# Designing an antibody Fv against dephospho-CoA kinase

Dephospho-CoA kinase catalyses the last step of coenzyme A biosynthesis, and the version targeted here comes from Cyanobacteriota. The site is a surface of short helices and loops, approached by an antibody Fv.

Target sequence: MDTKPPRQRLIGLTGGIATGKSTVTDYLQQKYSVPILDADLYARQAVEPGSEILVAIARRYGPEILDQQGQLKRQALGEIVFNNAEEKQWLESQIHPFVGRCFRSALAQLKQEQTVLLSIPLLFEAQLTDWVTEIWVVTCGPQQQVERLIKRNGLTEAEALARITSQMPLAEKVALADVVLDNSGQIADLEPQIIKAWHHR

Starting Fv: VH: QVQLVQSGAEVKKPGASVKVSCKASGYEFTEYYIGWFRQAPGQGLEWIGDIYLRNFDLNYNEIFKGKATMTADTSTNTAYMELSSLRSEDTAVYYCSRLNVAFGYQYWGQGTLVTVSS VL: DIQMTQRPDSLSASVGDRVTMSCKSSQSVYSDFAELELLTWYQQKPGQPPKLLIYWVSYRYSGVPDRFSGSGSGTDFTFTISSLQPEDIATYYCQNLGNLPRTFGQGTKVEIK

Predicted starting complex, target first:
């Protein structure tokens, strides 16, 4: 019989778009020095000018998808994939393997850490729940998501709604969560919830 | 405004080393490769190698392995190329350039003349 | 290692002439990942660093006059100046970006008669 010590604590942090996941990660990093692995950061790295994936994107959509410096025109790409599920699937097929490799490499370097947080907005949609030992979901009200997207990203209401509806419904994520962090109130209301969740396990 | 500013001209004796710097500004340094090139007087361009500033991945031209060493300091946005065991044949202008893998080497430093003479 | 051979080594032409030069690679410059031939052309005027003109065999980089064009496939590539201008006096280089090493051709020097 193997008598290995308890498994490393791997927190999968997800939630709806614009629910305030970064507030949670910033607090944990500042207060507890938790290593944070960020899927959005890795996804951005997947398409930077040094990446072969960017060349594949430019081949598919033409070199005009890049600006004069060779940077991806992210809004233009967003418009293409917003209106076409087949193009969204193709793009995800290029980016998701890169993000997975980044996570595996980072986790291998962090084997001695007691706790690591994986910030993965699409944790359920990408079927990554087996990678983590507990699931934290950040919530807020549906109208709050819309208002925050408009304010933070300069989107129209229609654009904000389209982004929200492109993801798994937040209520379904909440139902599958081990911890729910309610960010519908003041920011100060969130901190006690984070502290409780941190110490409860 | 993208700029690559190289260190000034160097005069060295055979057997010495030289370290050329390339300070980048006007863009996100870690998102691109920096390539290094040699051009001897009256000759064409030779590719020395590339360094990817995200992860320091290196590609060297085989003829420069053991001769050239590429490094970088992301805190100062500066790339370096060091040549060891200098010979008179190493007299050349040395360039740095920013690589976009889709387009090629878009922006170039002004060049650094390295003269090796006894 | 891939070698890039340019022809001619130099040429002399009059203002307004059509100028062509060739670049032949010893191996394919095709990138299987990008599904593209990553063949690039540069202009270098005396005392200056190179300037990017053409990428992906035939695409003009931003701000490049349309008298400059590229063509070809496989291992054989051509660069054309449709109407030579006095400011086009330079050495022109092809480069492989599809494979390592990222080799240049030896250059074609263009002069005005």
């Amino acid at each position: 019989m193997d008598t290995k010590p308890p498994r490393q604590r791997l927190i999968g942090l997800t939630g709806g778009i614009a629910t305030g996941k970064s507030t949670v990660t910033d607090y944990l990093q500042q207060k507890y020095s938790v290593p944070i692995l960020d899927a959005d950061l890795y996804a951005r790295q997947a398409v930077e000018p040094g990446s072969e994936i960017l060349v594949a994107i430019a081949r598919r959509y033409g070199p005009e998808i890049l600006d004069q410096q060779g940077q991806l025109k992210r809004q233009a790409l967003g418009e293409i994939v917003f209106n076409n599920a087949e193009e969204k699937q193709w793009l995800e097929s290029q980016i998701h393997p890169f993000v997975g490799r980044c996570f595996r490499s980072a986790l291998a370097q962090l084997k001695q850490e007691q706790t690591v947080l994986l910030s993965i907005p699409l944790l359920f949609e990408a079927q990554l729940t087996d990678w983590v030992t507990e699931i934290w979901v950040v919530t807020c009200g549906p109208q709050q998501q819309v208002e925050r997207l408009i304010k933070r990203n300069g989107l129209t209401e229609a654009e904000a709604l389209a982004r929200i509806t492109s993801q798994m419904p937040l209520a379904e994520k909440v139902a599958l969560a081990d911890v729910v962090l309610d960010n519908s109130g003041q920011i100060a209301d969130l901190e006690p919830q984070i502290i409780k969740a941190w110490h409860h396990r | 405004q993208v700029q690559l500013v190289q260190s000034g001209a160097e005069v060295k004796k055979p057997g010495a080393s030289v370290k050329v710097s390339c300070k980048a500004s006007g863009y996100e340094f870690t998102e691109y490769y920096i390539g290094w090139f040699r051009q001897a007087p009256g000759q064409g361009l030779e590719w020395i190698g590339d360094i990817y500033l995200r992860n320091f991945d290196l590609n060297y031209n085989e003829i420069f392995k053991g001769k050239a060493t590429m490094t970088a300091d992301t805190s100062t946005n500066t790339a370096y190329m060091e040549l060891s065991s200098l010979r008179s044949e190493d007299t050349a202008v040395y360039y740095c350039s920013r690589l976009n893998v889709a387009f090629g080497y878009q922006y170039w430093g002004q060049g650094t003349l390295v003269t090796v003479s006894s | 290692d891939i070698q890039m051979t340019q022809r001619p080594d130099s040429l002399s032409a009059s203002v307004g002439d059509r100028v062509t030069m060739s670049c032949k690679s010893s191996q394919s410059v095709y990138s299987d990942f990008a599904e593209l031939e990553l063949l690039t052309w540069y202009q270098q005027k005396p005392g200056q660093p190179p300037k990017l003109l053409i990428y992906w065999v035939s695409y003009r980089y931003s701000g490049v006059p349309d008298r400059f064009s590229g063509s070809g496939s496989g291992t054989d590539f051509t660069f054309t100046i449709s109407s030579l201008q006095p400011e086009d006096i330079a050495t022109y280089y092809c480069q492989n970006l599809g494979n390592l090493p990222r080799t240049f051709g030896q250059g074609t020097k263009v002069e005005i008669k």

The target's loops presented E48 to S51 and L66 to Q71, while its helices contributed Q45, E52, L54, V55, A58, R59 and P63. Residues are numbered sequentially along each chain, not by an antibody scheme. Every structure here was predicted, and every statement about binding was inferred from those structures rather than measured. Each trial was made on the best design so far, called the incumbent.

## Around the target's loops

Trial 1 made the heavy-chain substitution R54L. The arginine, in CDR-H2, had packed against target Q45 and formed a salt bridge with target E48. Predicted affinity was lower. Leucine still reached Q45 but could not pair with the carboxylate, so the lost salt bridge was the likely cost.

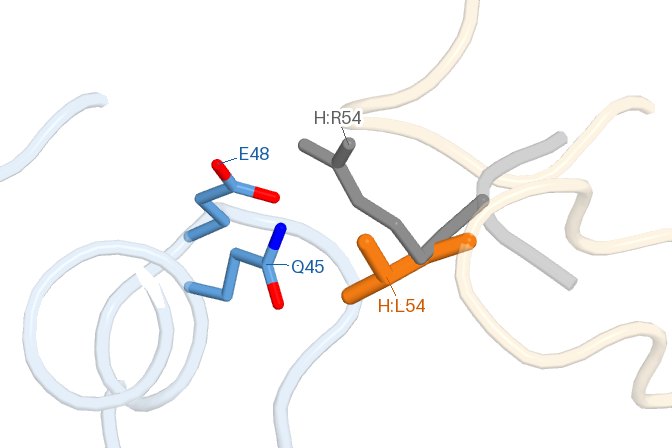
Heavy-chain R54L beside target Q45 and E48, with the old side chain gray, the new one orange and the target's residues blue. The close-ups each come from a single predicted structure, whose polar contacts are dashed; the text goes by what most predictions agree on, which may be fewer bonds.

Trial 2 combined heavy-chain E31Y with light-chain F33P. E31, in CDR-H1, had lain against the like-charged target E48 and hydrogen-bonded to target Q71 and, backbone to backbone, G50. F33, in CDR-L1, had rested on target E52 and I53. Predicted binding was much weaker, and no reliable bound arrangement emerged. Tyrosine's bulk or proline's backbone restriction could have been responsible.

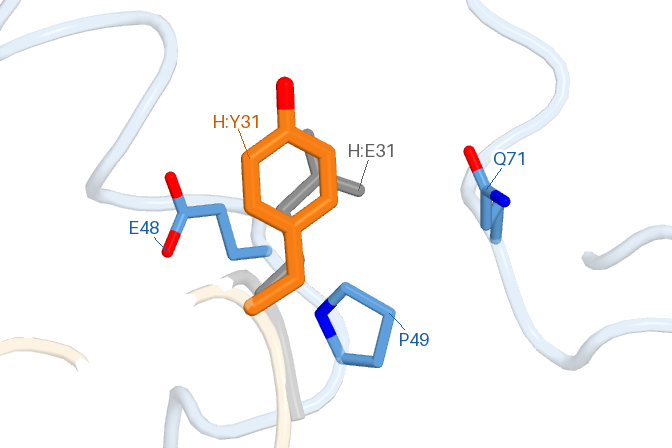
Heavy-chain E31Y near target E48, P49 and Q71.

Trial 3 introduced heavy-chain G26F/N100Y. G26, in CDR-H1, had no persistent target contact, whereas N100, in CDR-H3, had packed on target G70 and hydrogen-bonded to its backbone. The pair was predicted to impair binding severely, and the Fv could not be placed with confidence. A ring at position 100 may have crowded the target's loop, although replacing a flexible glycine could also have mattered.

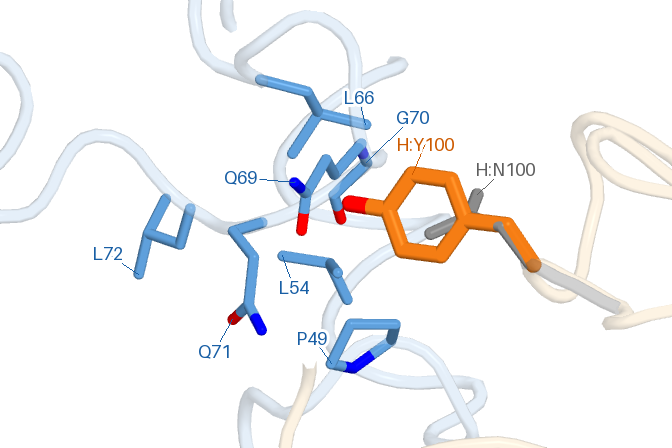
Heavy-chain N100Y, laid onto the incumbent's pose, among target P49, L54, L66, Q69, G70, Q71 and L72.

## CDR-H3 and its neighbours

Trial 4 changed that same asparagine, the partner of target G70, with heavy-chain N100T alone. Predicted affinity was higher, and the variant became the incumbent. Threonine gave up the hydrogen bond and only grazed target P49, Q69 and G70, so the contacts did not explain the gain. A compact, branched side chain may simply have suited the loop better.

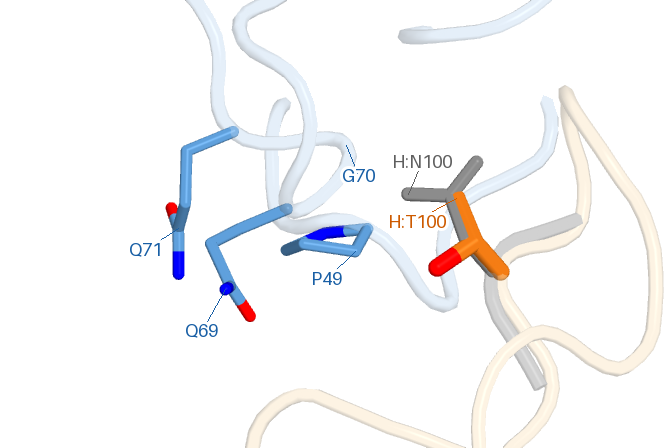
Heavy-chain N100T near target P49, Q69, G70 and Q71.

Trial 5 paired heavy-chain V101L with light-chain L100Y. V101 had made a backbone hydrogen bond with target P49 and packed on G50 and V55, while L100, in CDR-L3, had no lasting target contact. Predicted binding was stronger, and both substitutions were carried forward. Heavy-chain L101 kept valine's contacts and also reached target E52, while light-chain Y100 remained uninvolved. Leucine's reach was a plausible but unisolated cause. The gain came despite heavy-chain Y52 losing its packing on target E48 and heavy-chain R98 its bond to the target's Q69 backbone.

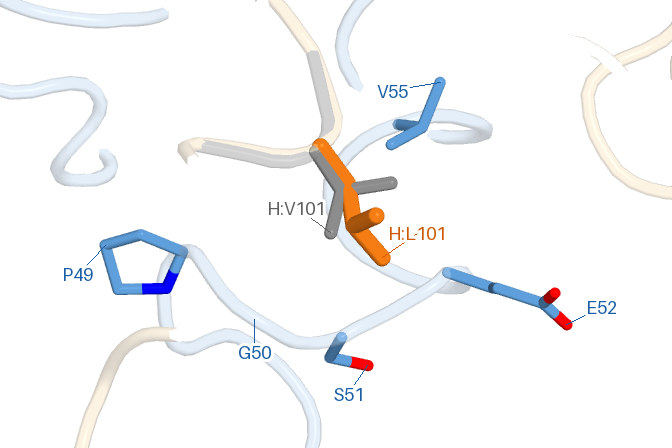
Heavy-chain V101L beside target P49, G50, S51, E52 and V55.

Trial 6 tested heavy-chain L101A, shortening the side chain that covered target G50, E52 and V55. The substitution was predicted to impair binding. Alanine preserved the backbone bond to P49 and the G50 contact but fell short of E52 and V55, suggesting that side-chain packing here added to what the backbone supplied.

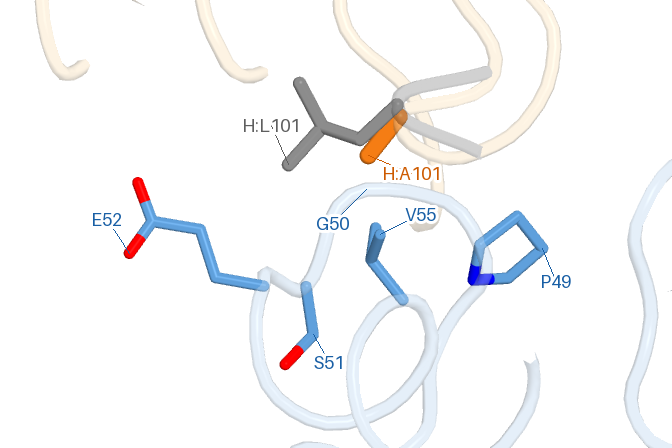
Heavy-chain L101A beside target P49, G50, S51, E52 and V55.

In trial 7, heavy-chain F103M replaced a ring that had lain on target L66 and G70. Predicted affinity was essentially unchanged, and the incumbent stayed. Methionine covered the same residues, though heavy-chain R98 lost a hydrogen bond to target Q69. The patch apparently needed hydrophobic bulk more than aromaticity.

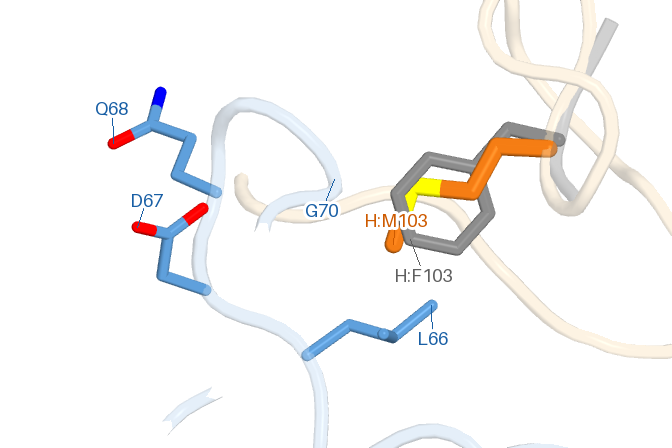
Heavy-chain F103M near target L66, D67, Q68 and G70.

Trial 8 made heavy-chain E31A/L101A, trimming the glutamate that touched target E48, G50 and Q71 and the leucine that reached target E52 and V55. Predicted binding was weaker. A31 removed the like-charge pairing and kept the backbone bond to G50, but both it and heavy-chain Y32 lacked their former bonds to Q71. A101 again lost packing. Any relief of repulsion evidently failed to offset these losses.

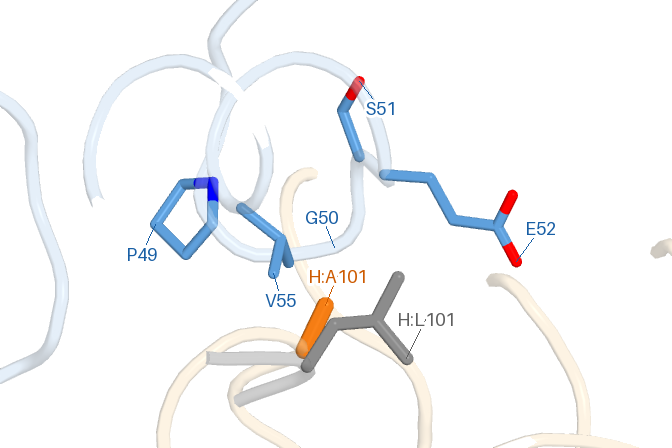
Heavy-chain L101A, shown from the E31A/L101A variant, with target P49, G50, S51, E52 and V55.

## The flanks of the interface

Trial 9 introduced light-chain F33I/W56L. F33 had contacted target E52 and I53, and W56, in CDR-L2, had spanned target A58, R59 and P63. Predicted affinity was lower. I33 retained its partners, but L56 merely brushed target V55. The Fv shifted, and heavy-chain E31, Y32 and Y52 lost contacts with the target's loops. Removing the broad indole was the likelier cause, though it was not tested alone here.

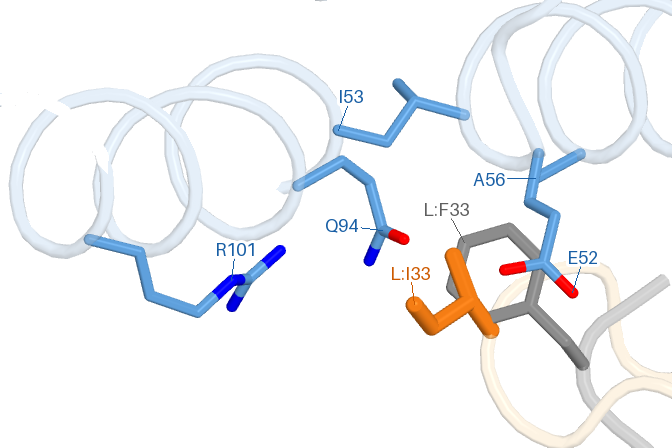
Light-chain F33I with target E52, I53, A56, Q94 and R101.

Trial 10 made heavy-chain R54P/R98Y. R54 had engaged target Q45 and E48, and R98 had hydrogen-bonded to target Q69. Predicted binding was far weaker. P54 scarcely reached E48, while Y98 bonded to the Q69 backbone. Heavy-chain E31 and Y32 lost bonds to the target's backbone, and new contacts from heavy-chain V2, G26 and T100 did not compensate. The missing salt bridge probably contributed, as in trial 1, perhaps compounded by loop distortion from either substitution.

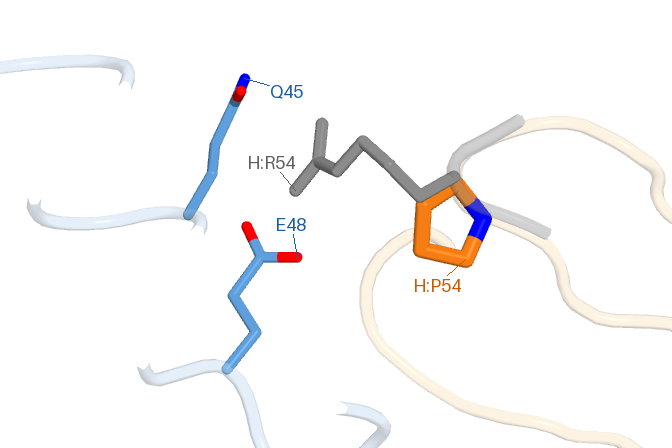
Heavy-chain R54P near target Q45 and E48.

Trial 11 combined heavy-chain Y107H with light-chain Y59S. The heavy-chain tyrosine had only skimmed target Q69, and the light-chain one had packed on target P63. Predicted affinity was about the same, so neither was retained. H107 gained a hydrogen bond to Q69, while S59 lost contact with the target. Either both effects were minor or they cancelled.

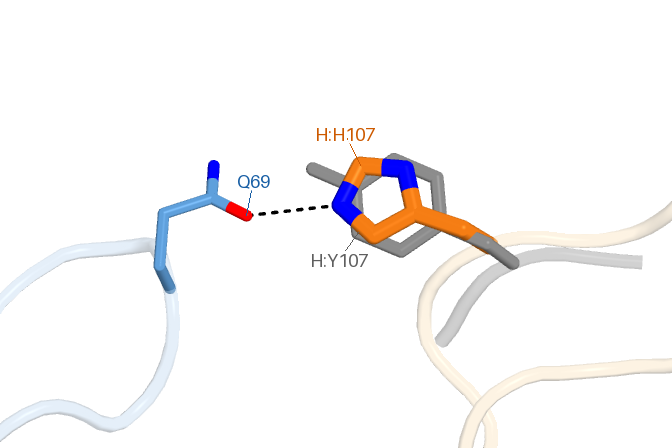
Heavy-chain Y107H beside target Q69.

Trial 12 brought heavy-chain T30G/Y33N into CDR-H1, where T30 had lightly touched target E48 and Y33 had rested on target G50. Predicted binding was comparable, and the incumbent stood. G30 and N33 made only faint contact with those same partners, while heavy-chain Y107 settled against target Q69. Neither original side chain seemed essential.

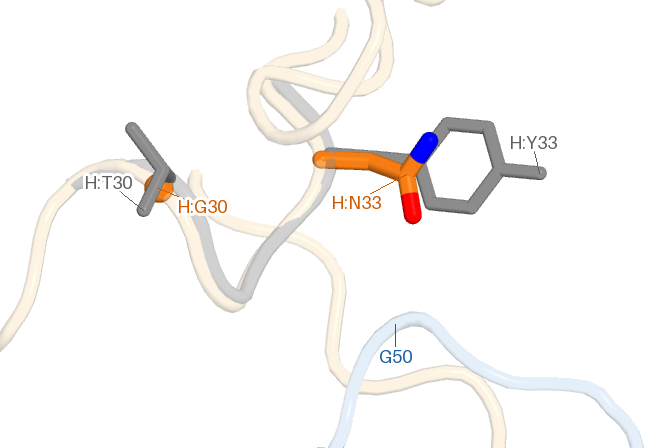
Heavy-chain T30G/Y33N near target G50.

Trial 13 made heavy-chain Y52W/F103S. Y52 had hydrogen-bonded to target E48 and packed on G50, and F103 had covered target L66 and G70. The pair was predicted to impair binding. W52 lay on target G50 and S51 without the E48 bond, S103 lost contact, and heavy-chain Q106 lost its bond to the target's Q68 backbone. Heavy-chain R98 and A102 gained contacts, but uncovering L66, losing the E48 bond, or both, probably outweighed them.

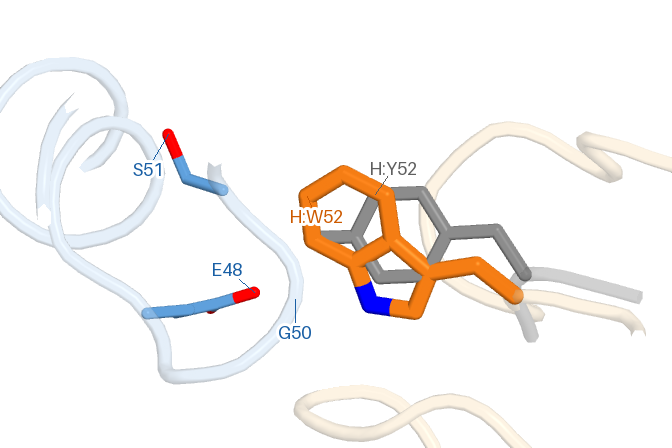
Heavy-chain Y52W beside target E48, G50 and S51.

## The helical face and its adjoining loops

Trial 14 introduced heavy-chain Y32A/A102V. Y32 had packed on target P49 and hydrogen-bonded to Q71 and the Q69 backbone, whereas A102 had only just reached target V55 and L66. Predicted affinity was higher, and this design became the incumbent. A32 made slight contact with target P49 and G50, while V102 packed against target V55, A58 and L66. Heavy-chain E31 gained P49 packing and no longer crowded the charge of E48, heavy-chain V2 met Q69, and heavy-chain R98 switched its bond to the Q69 backbone. Filling the nonpolar patch plausibly helped, but so might the rearrangement that accompanied the tyrosine's removal.

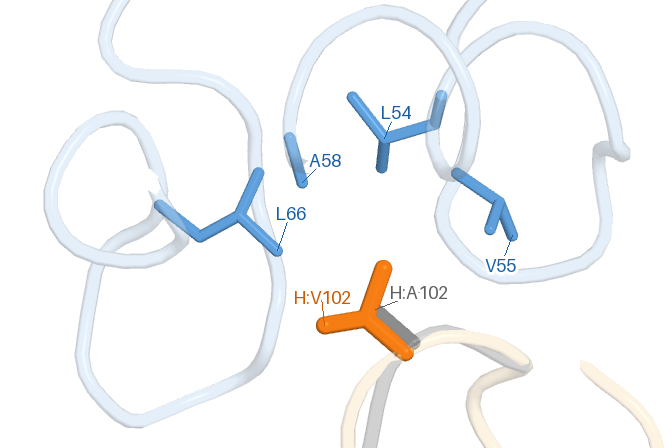
Heavy-chain A102V among target L54, V55, A58 and L66.

Trial 15 paired heavy-chain F103Y with light-chain E35K. F103 had lain over target L66 and G70, and E35, in CDR-L1, had formed a salt bridge with target R59. Predicted binding was similar, and neither substitution was kept. Y103 added packing on target Q68 and a hydrogen bond to the D67 backbone, while K35 still packed on R59 without the salt bridge. That charge pair may have contributed little, or tyrosine may have masked its loss.

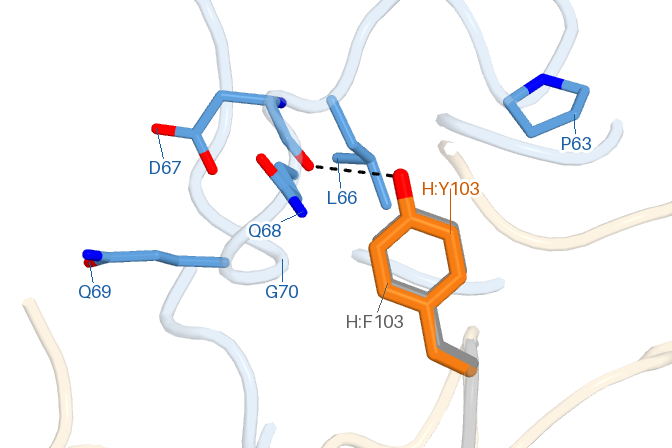
Heavy-chain F103Y, from the variant with light-chain E35K, near target P63, L66, D67, Q68, Q69 and G70.

Trial 16 made heavy-chain Y33W/F103Y, altering the ring on target G50 and the ring on target L66 and G70. Predicted affinity hardly differed, leaving the incumbent in place. Both kept their packing and added hydrogen bonds to the target's backbone, W33 at G50 and Y103 at D67, but heavy-chain L101 lost target V55. The new bonds may have done little more than replace bonds to water.

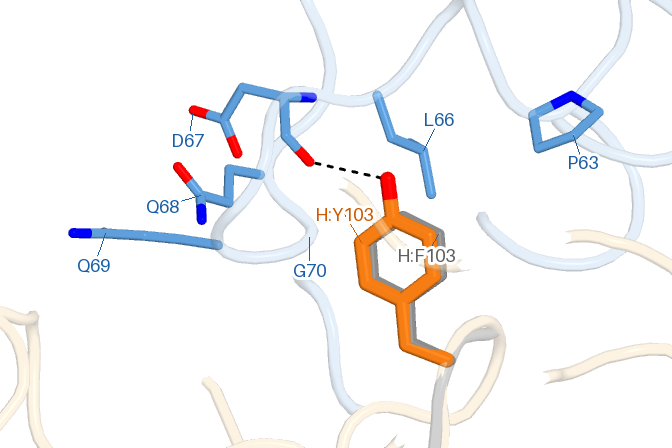
Heavy-chain F103Y, from the Y33W/F103Y variant, near target P63, L66, D67, Q68, Q69 and G70.

Trial 17 tested light-chain W56Y, replacing the indole that lay across target A58, R59 and P63. Predicted binding was weaker. Tyrosine instead packed on target V55 and bonded to its backbone, while light-chain E35 lost packing on target R59 and heavy-chain Q106 on target Q69. Like leucine in trial 9, tyrosine apparently could not reproduce tryptophan's broad coverage.

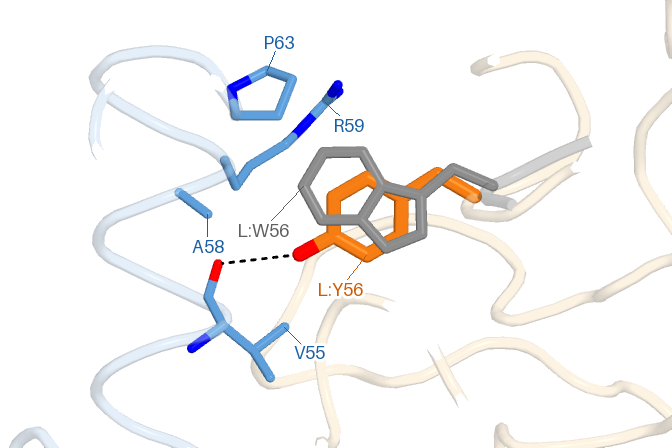
Light-chain W56Y beside target V55, A58, R59 and P63.

## The assembled interface

The best design came from trial 14 and carried heavy-chain Y32A/N100T/V101L/A102V and light-chain L100Y. Its predicted affinity was much higher than that of the starting Fv, and its interface was modelled with confidence.

Final Fv: VH: QVQLVQSGAEVKKPGASVKVSCKASGYEFTEAYIGWFRQAPGQGLEWIGDIYLRNFDLNYNEIFKGKATMTADTSTNTAYMELSSLRSEDTAVYYCSRLTLVFGYQYWGQGTLVTVSS VL: DIQMTQRPDSLSASVGDRVTMSCKSSQSVYSDFAELELLTWYQQKPGQPPKLLIYWVSYRYSGVPDRFSGSGSGTDFTFTISSLQPEDIATYYCQNLGNYPRTFGQGTKVEIK

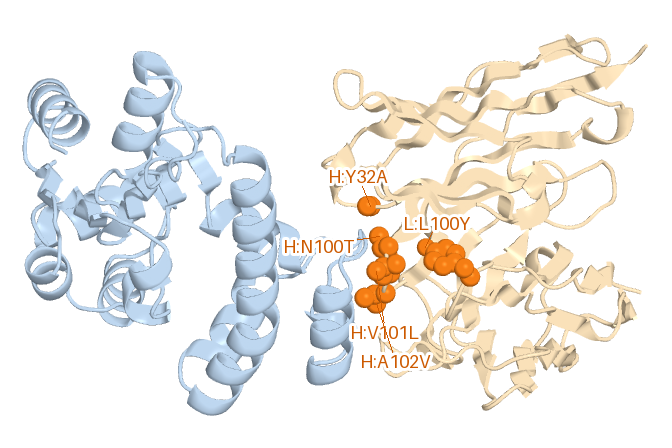
The final complex, with the target pale blue, the Fv pale orange and side chains that differ from the start shown as orange spheres.

The predictions favored a closely fitted, largely nonpolar CDR-H3. On the heavy chain, this meant a compact threonine at 100, leucine at 101 reaching target E52 and V55, valine at 102 against target V55, A58 and L66, and a sizeable hydrophobic side chain at 103 over target L66 and G70. On either side, they favored heavy-chain R54 paired with target E48 and light-chain W56 spread across target A58, R59 and P63. Heavy-chain 30, 33 and 107 and light-chain 35 and 59 appeared more tolerant, though each was varied only alongside another substitution.

The predictions argued against shrinking heavy-chain 101 to alanine, removing the charge at heavy-chain 54 or replacing light-chain W56 with a smaller side chain. Less certainly, because they came in pairs, they disfavored prolines at heavy-chain 54 and light-chain 33, tyrosines at heavy-chain 31, 98 and 100, and serine at heavy-chain 103. Overall, the models of this site rewarded well-fitted packing more consistently than additional hydrogen bonds.